# Designing a minibinder for ribosome-binding factor A

The target is ribosome-binding factor A from Weeksellaceae.

Target sequence: MEEILYELILEKLDEIKEIKFSDLDFGQLMVEVPPIGYPAILVSIDYPTTNNISRLLQEVRATIKLTIVTKAITETNSLAPKEIRSQGLEFLRLRQKVYKKLQGFGNEEFYPFERKSMRNETLRQGLKTTVIQFETSFHDDSSNS

Starting binder sequence: SNEEDYKELMETLPKIFKEFIAWLRKTPENPDIAKKWFEKNVRLLFKHFPQFKNLLDEAIKALIKAGEEIVSQ

Predicted starting complex, target first:
Amino acid sequence: MEEILYELILEKLDEIKEIKFSDLDFGQLMVEVPPIGYPAILVSIDYPTTNNISRLLQEVRATIKLTIVTKAITETNSLAPKEIRSQGLEFLRLRQKVYKKLQGFGNEEFYPFERKSMRNETLRQGLKTTVIQFETSFHDDSSNS
Amino acid sequence: SNEEDYKELMETLPKIFKEFIAWLRKTPENPDIAKKWFEKNVRLLFKHFPQFKNLLDEAIKALIKAGEEIVSQ
Repeated sequence: MEEILYELILEKLDEIKEIKFSDLDFGQLMVEVPPIGYPAILVSIDYPTTNNISRLLQEVRATIKLTIVTKAITETNSLAPKEIRSQGLEFLRLRQKVYKKLQGFGNEEFYPFERKSMRNETLRQGLKTTVIQFETSFHDDSSNS
Repeated sequence: SNEEDYKELMETLPKIFKEFIAWLRKTPENPDIAKKWFEKNVRLLFKHFPQFKNLLDEAIKALIKAGEEIVSQ
């Protein structure tokens, strides 16, 4: 189920043409020159809760963190010309596309994705970073638990 | 015992049904996917209760119809 969930997320993200790079998050942004293409999405999946719904069946809740990374290409301040400021704000449009692509999406395995948060991270010099958190769930055969 | 297994089945099936109803209300634009999700999860549940396999197809059909009627009101 875990590998299937990651592959499903990649498939959905591939539908967003602006995204040049997607990968699991294993700390690429902590390296001085991150080995990624931009705009990028880094994916982290955690399973904070499991609940028995019967003796042998569990509900597994998955938390999906998408870290959207863009280069800070142009100025966004109030002194910038309107056209330049609009270009600099393209990251806001991108993160909305990511939200719309995943919000409410489900299939026969995974319950519909629900956004739980969206926040800016502290910028690295020249990068704009947004973290979107979704929740989904699936039922798992827990015959050993 | 079949009595204990039937009780567990009857306690669990409504939980899956409640999630199905919530799906149909929350994201109504693709009801066919919600039905496939429901059917798959009910089949997963009945995998552990093969002695009640004869009830499976009727339960799925009836509950899908019930769910559609509930959300259309």

Every structure here is a prediction, and each effect on binding is computed from it rather than measured.

1. What does E8F, in the binder's first helix, do to the starting design? It ranks far worse. Glu8 lies against the target's Ser54 and Arg55, making both a salt bridge and a backbone hydrogen bond to Arg55. The variant cannot be placed reliably on the target, plausibly because phenylalanine has neither the charge nor the polar atoms for that pairing.

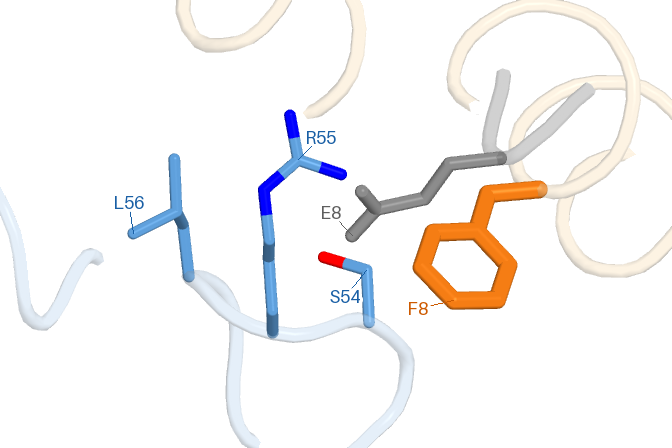
E8F is shown with the old side chain in gray, the new one in orange, and target residues Ser54, Arg55 and Leu56 in blue. These views use one predicted model apiece and draw its polar contacts as dashes; the text counts only contacts that most of the models share.

2. How does W23R, further along the first helix, fare? By the model, this variant is far less likely to bind. Trp23 rests on Gly106, Tyr111 and Pro112 in a target loop and has a backbone hydrogen bond to Tyr111. Arginine replaces the broad ring with a flexible, charged chain, and no dependable complex emerges.

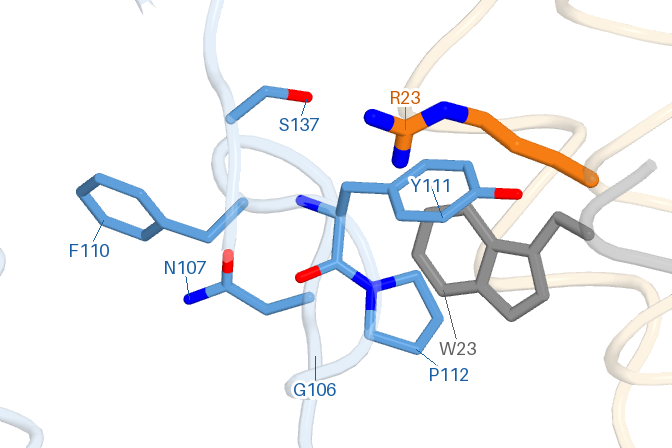
W23R appears beside the target's Gly106, Tyr111 and Pro112.

3. What about W23V at the same position? The design ranks worse, and its placement is uncertain. Valine is hydrophobic but probably too short to cover the target's Gly106, Tyr111 and Pro112 as tryptophan does.

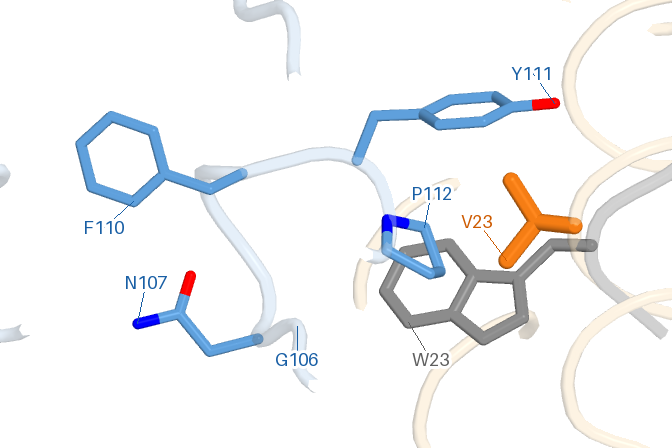
W23V is drawn with target residues Gly106, Tyr111 and Pro112.

4. What follows from T12F in the first helix? The model makes binding less likely. Thr12 sits against the target's strand residues Ile53 and Ser54 and hydrogen bonds to the Ile53 backbone. Phenylalanine removes the hydroxyl and adds a ring that may not fit, though the predicted arrangement is too uncertain to confirm crowding.

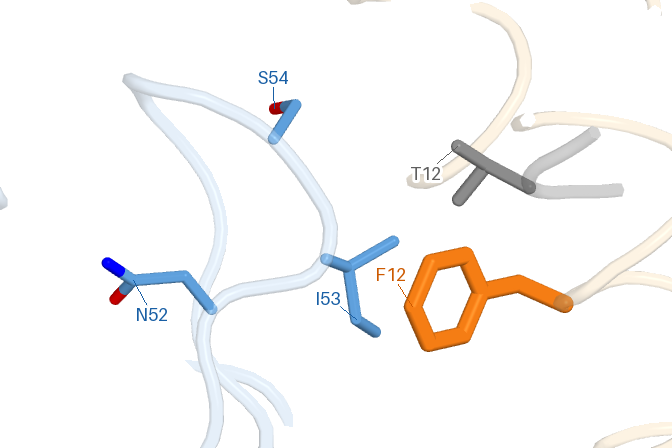
T12F is seen near the target's Asn52, Ile53 and Ser54.

5. How does the binder respond to W23Q? It ranks worse, with no trustworthy fit to the target. Glutamine can make hydrogen bonds, but presumably offers too little flat surface to replace tryptophan against the target's Tyr111 and Pro112.

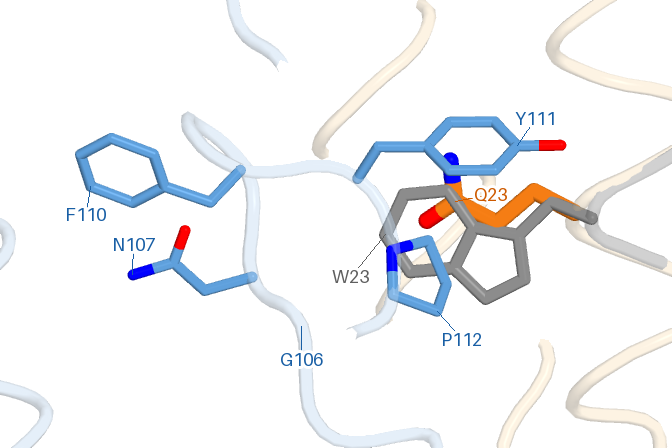
This view shows W23Q with target residues Gly106, Tyr111 and Pro112.

6. What does W23N change? Binding is less likely, by the model. Asn23 keeps the backbone hydrogen bond to the target's Tyr111 and still touches Tyr111 and Pro112, but misses Gly106. The binder's Glu19 also stops packing against Tyr111. New contacts, from binder Lys15 to target Ile53 and binder Lys26 to target Tyr111, apparently cannot make up for the missing ring.

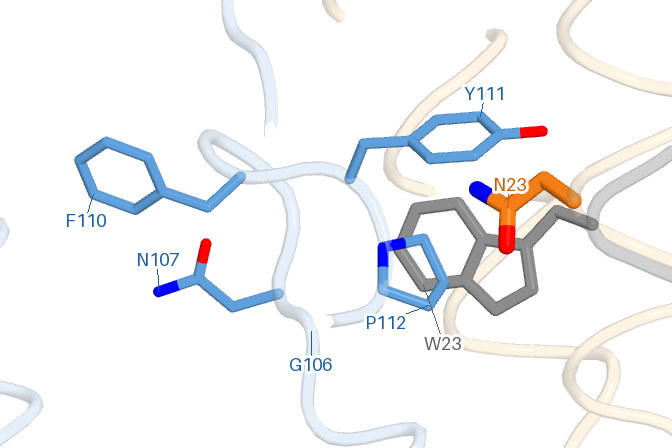
W23N is pictured alongside the target's Gly106, Tyr111 and Pro112.

7. Where does N41H, in the second helix, leave the design? It ranks worse than the parent sequence, which is still the starting design. Asn41 touches the target's His139 and hydrogen bonds to it. The larger histidine may not reproduce that geometry, but the variant has no reliable placement from which to judge.

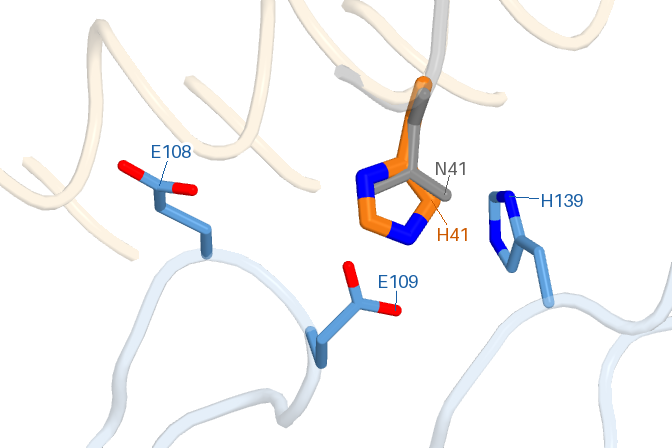
N41H is shown with target residues Glu108, Glu109 and His139.

8. What happens when T12I, E19T and W37S come together? The result is far less likely to bind, by the model, and yields no convincing complex. In the parent sequence, Thr12 hydrogen bonds to target Ile53, Glu19 meets target Tyr111 and His139, and Trp37 in the second helix lies across target Glu108, Tyr111 and His139. Losing that large ring could be costly, but this round cannot separate the swaps.

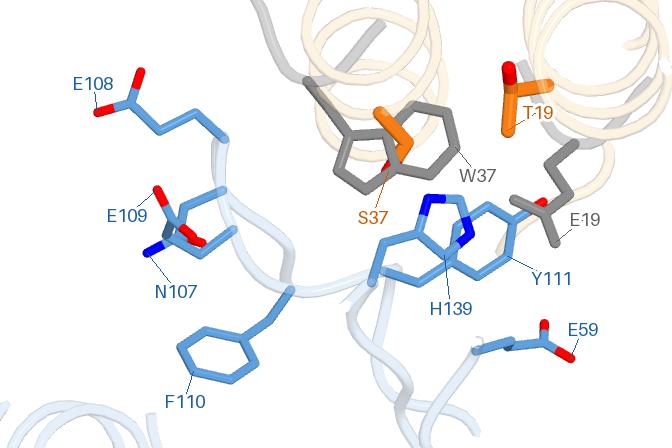
W37S and E19T are laid onto the earlier design's pose, near target residues Glu59, Glu108, Tyr111 and His139.

9. What is the effect of L45I in the second helix? The ranking stays about the same. Leu45 packs against the target's Leu57, which its isomer isoleucine only grazes. The binder's Ile16 gains contact with target His139, while its Thr12 loses the hydrogen bond to target Ile53. These shifts may offset each other, and the swap is not kept.

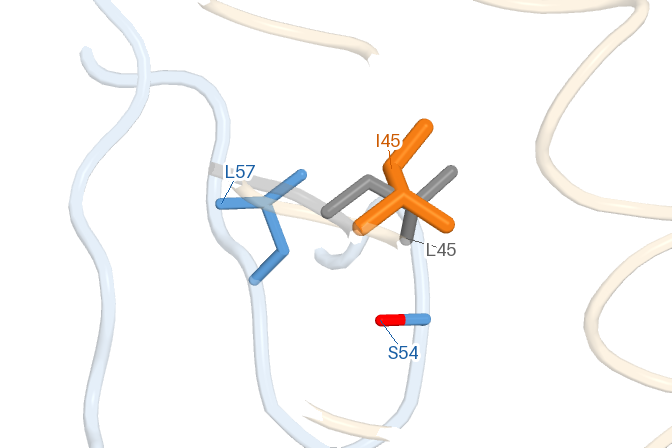
L45I appears next to the target's Ser54 and Leu57.

10. How does T12K compare with the parent sequence? It ranks far worse, with no well-defined position on the target. A long, charged lysine replaces the compact threonine beside the target's Ile53 and Ser54. Taken with T12F, this suggests that the site has little room for a large side chain.

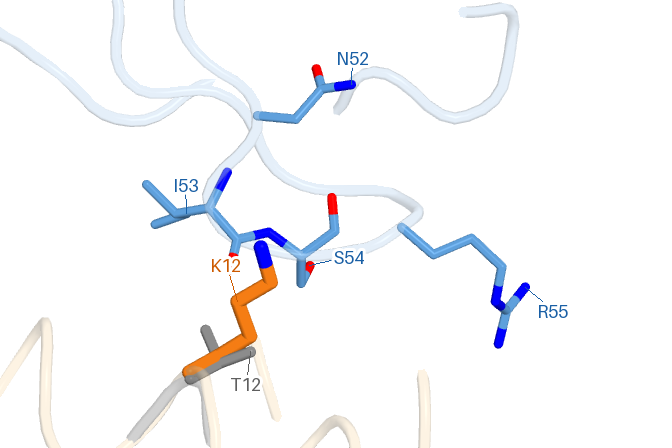
T12K is overlaid on the earlier design's pose, with target residues Asn52, Ile53, Ser54 and Arg55.

11. What comes of T27V, in the loop between the binder's helices? By the model, the design is far more likely to bind. Thr27 only brushes the target's Gly104, whereas Val27 settles against both Gly104 and Pro112. Valine has nearly the same shape, with a methyl in place of the hydroxyl, which probably suits the nonpolar proline ring. T27V joins the parent sequence.

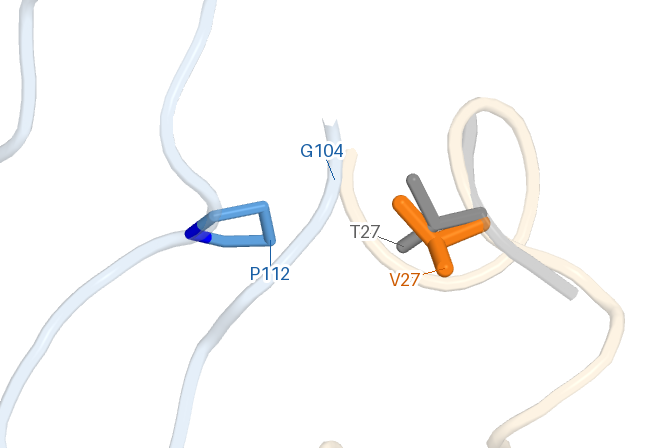
T27V is drawn beside the target's Gly104 and Pro112.

12. How do the first-helix swaps T12V, E19D and W23R fare together? They rank far worse than the new parent sequence, and the complex becomes uncertain. The binder gives up the Thr12 hydroxyl near target Ile53, shortens its acidic side chain near target Tyr111 and His139, and loses the Trp23 ring. W23R was damaging alone and may be enough here, leaving the other swaps unjudged.

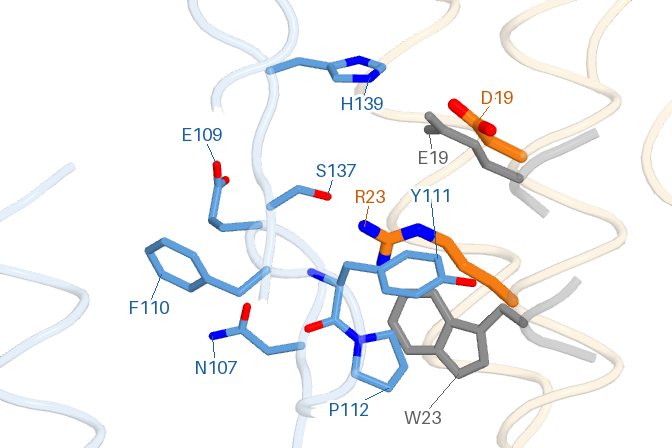
W23R and E19D are shown with target residues Tyr111, Pro112 and His139.

13. What do V27I in the loop and I33N and K40R in the second helix do? This variant is about as likely to bind as the parent sequence, by the model. Ile27 keeps valine's contacts with target Gly104 and Pro112, and Arg40 keeps lysine's salt bridge to target Glu109. Asn33 still touches target Asn107 and adds a hydrogen bond to the Gly106 backbone, while binder Lys36 reaches target Glu108. The additions bring no clear gain, and none of the swaps is retained.

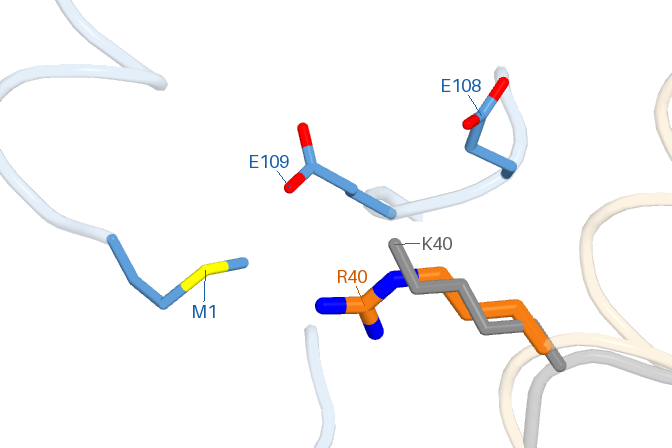
K40R is pictured with the target's Glu108 and Glu109.

14. What is the result of combining D5N, K15E and L45H? The design ranks far worse. In the first helix, Asn5 makes only a hydrogen bond to target Arg55 where Asp5 made a salt bridge, and Glu15 loses the hydrogen bond that Lys15 made to the target's Ile53 backbone. His45, like leucine in this parent sequence, only skims target Ser54 and Leu57. Binder Thr12 also loses its bond to target Ile53, and binder Glu19 its packing against target Tyr111. The first helix seems to loosen, though no single swap can be blamed.

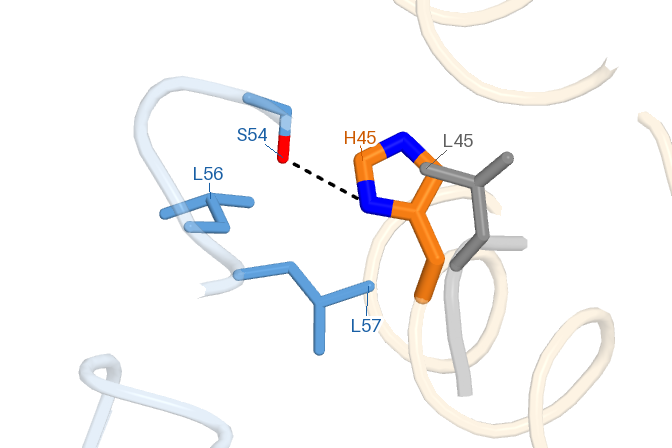
L45H is seen with target residues Ser54, Leu56 and Leu57.

15. What does W23R do now that the binder carries Val27? Once more the model finds binding far less likely, and offers no dependable arrangement. Val27 evidently cannot compensate for removing tryptophan from the target's Gly106, Tyr111 and Pro112.

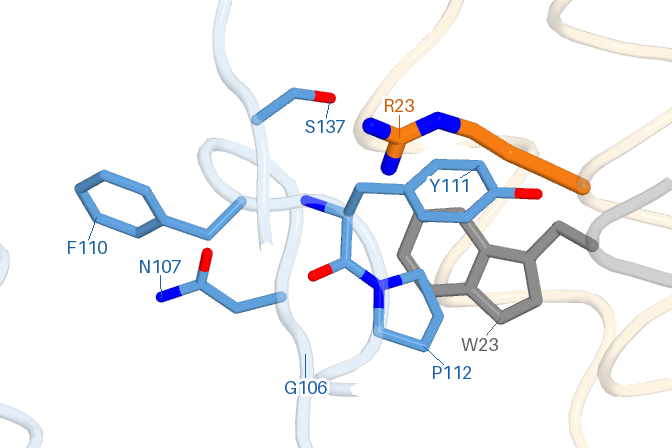
This close-up shows W23R with the target's Gly106, Tyr111 and Pro112.

16. How does the design take T12G? It ranks better. Glycine gives up threonine's hydrogen bond and hardly contacts target Ile53. Meanwhile, binder Lys15 moves its hydrogen bond from the backbone of target Ile53 to that of Asn52, and binder Lys36 meets target Glu108. Removing the side chain may let the helix sit more comfortably against the strand, which would fit the results for phenylalanine and lysine. T12G is carried forward.

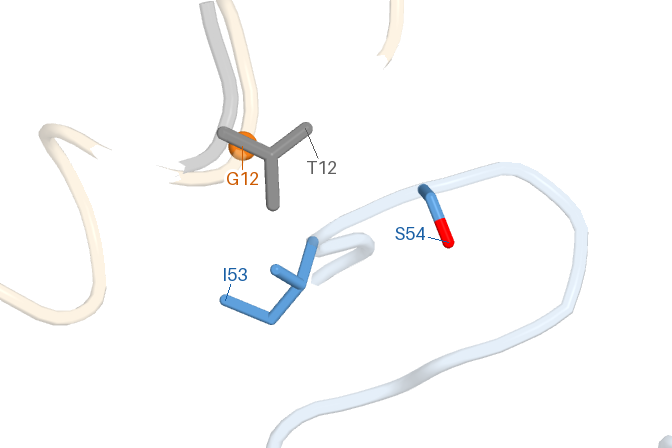
T12G appears beside target residues Ile53 and Ser54.

17. What happens with E19S, I33T and K40R? Together they make binding more likely, by the model. Ser19 loses one hydrogen bond to target Tyr111 but keeps the backbone one and the packing, and it removes a negative charge near target Glu59. Thr33 touches target Asn107 as isoleucine did. Arg40 preserves the salt bridge to target Glu109 and packs against it as well as Glu108. Reduced repulsion and fuller packing are both plausible causes, and the round isolates neither. All three swaps enter the parent sequence.

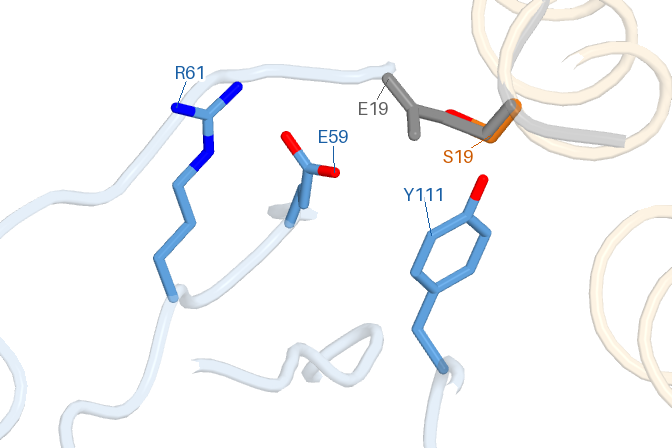
E19S is drawn with the target's Glu59, Arg61 and Tyr111.

18. How does S19Q compare? It ranks about level with the parent sequence. Gln19 keeps the contacts with target Tyr111 and adds hydrogen bonds to target Glu59 and His139, while binder Ile16 also reaches His139. The extra contacts do not explain the flat result, although both residues avoid a negative charge here. Ser19 stays.

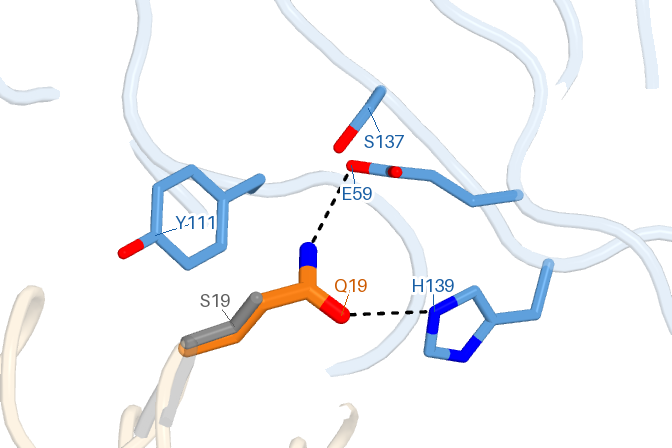
S19Q is shown among target residues Glu59, Tyr111 and His139.

19. What do E8K, W37H and R40N do as a set? The variant is far less likely to bind, by the model. Lys8 reverses the charge that paired with target Arg55 and finds no lasting contact, and binder Asp5 loses its salt bridge to Arg55 too. His37 touches the target loop from Glu108 to Tyr111 but no longer His139, and Asn40 gives up the bridge to target Glu109. Both hydrogen bond to the Glu108 backbone, yet binder Ser19 comes away from target Tyr111. The lost charge pairs probably matter, but each swap's share is unknown, and none is kept.

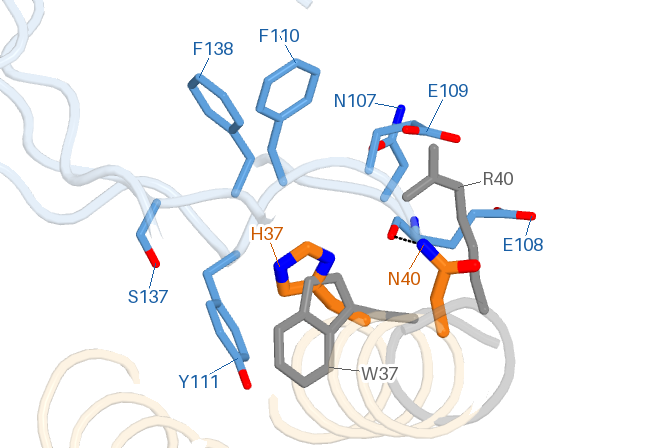
W37H and R40N are pictured with the target's Glu108, Glu109, Phe110 and Tyr111.

The best design carries T12G, E19S, T27V, I33T and K40R. It ranks far better than the start, and its interface is predicted with confidence.

Final binder sequence: SNEEDYKELMEGLPKIFKSFIAWLRKVPENPDTAKKWFERNVRLLFKHFPQFKNLLDEAIKALIKAGEEIVSQ

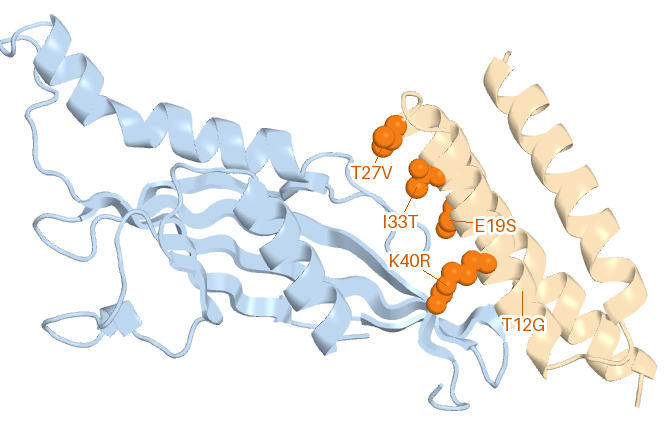
The whole final complex shows the target in pale blue and the binder in pale orange, with side chains that differ from the start as orange spheres.

The predictions favor a binder that covers the target loop from Gly104 to Pro112 with aromatic and nonpolar side chains. Binder position 23 prefers tryptophan over arginine, valine, glutamine or asparagine. Position 27 favors a branched hydrophobic residue, with valine giving the clearest gain from a single swap. The binder's Trp37 and Asn41 extend this surface to target His139, and asparagine is preferred over histidine at 41, while Trp37 was replaced only alongside other residues.

Around that patch, the predictions favor opposite charges: binder Asp5 and Glu8 with target Arg55, binder Arg40 or Lys40 with target Glu109, and binder Lys47 with target Asp141. Of these, only Glu8 was tested alone, and Lys47 was never changed. Position 12 does best as glycine beside the target's Ile53, and position 19 accepts neutral, polar serine or glutamine. The changes to avoid are bulk at 12, loss of the ring at 23, removal of the acidic partners of target Arg55 and, more tentatively, a negative charge near target Glu59.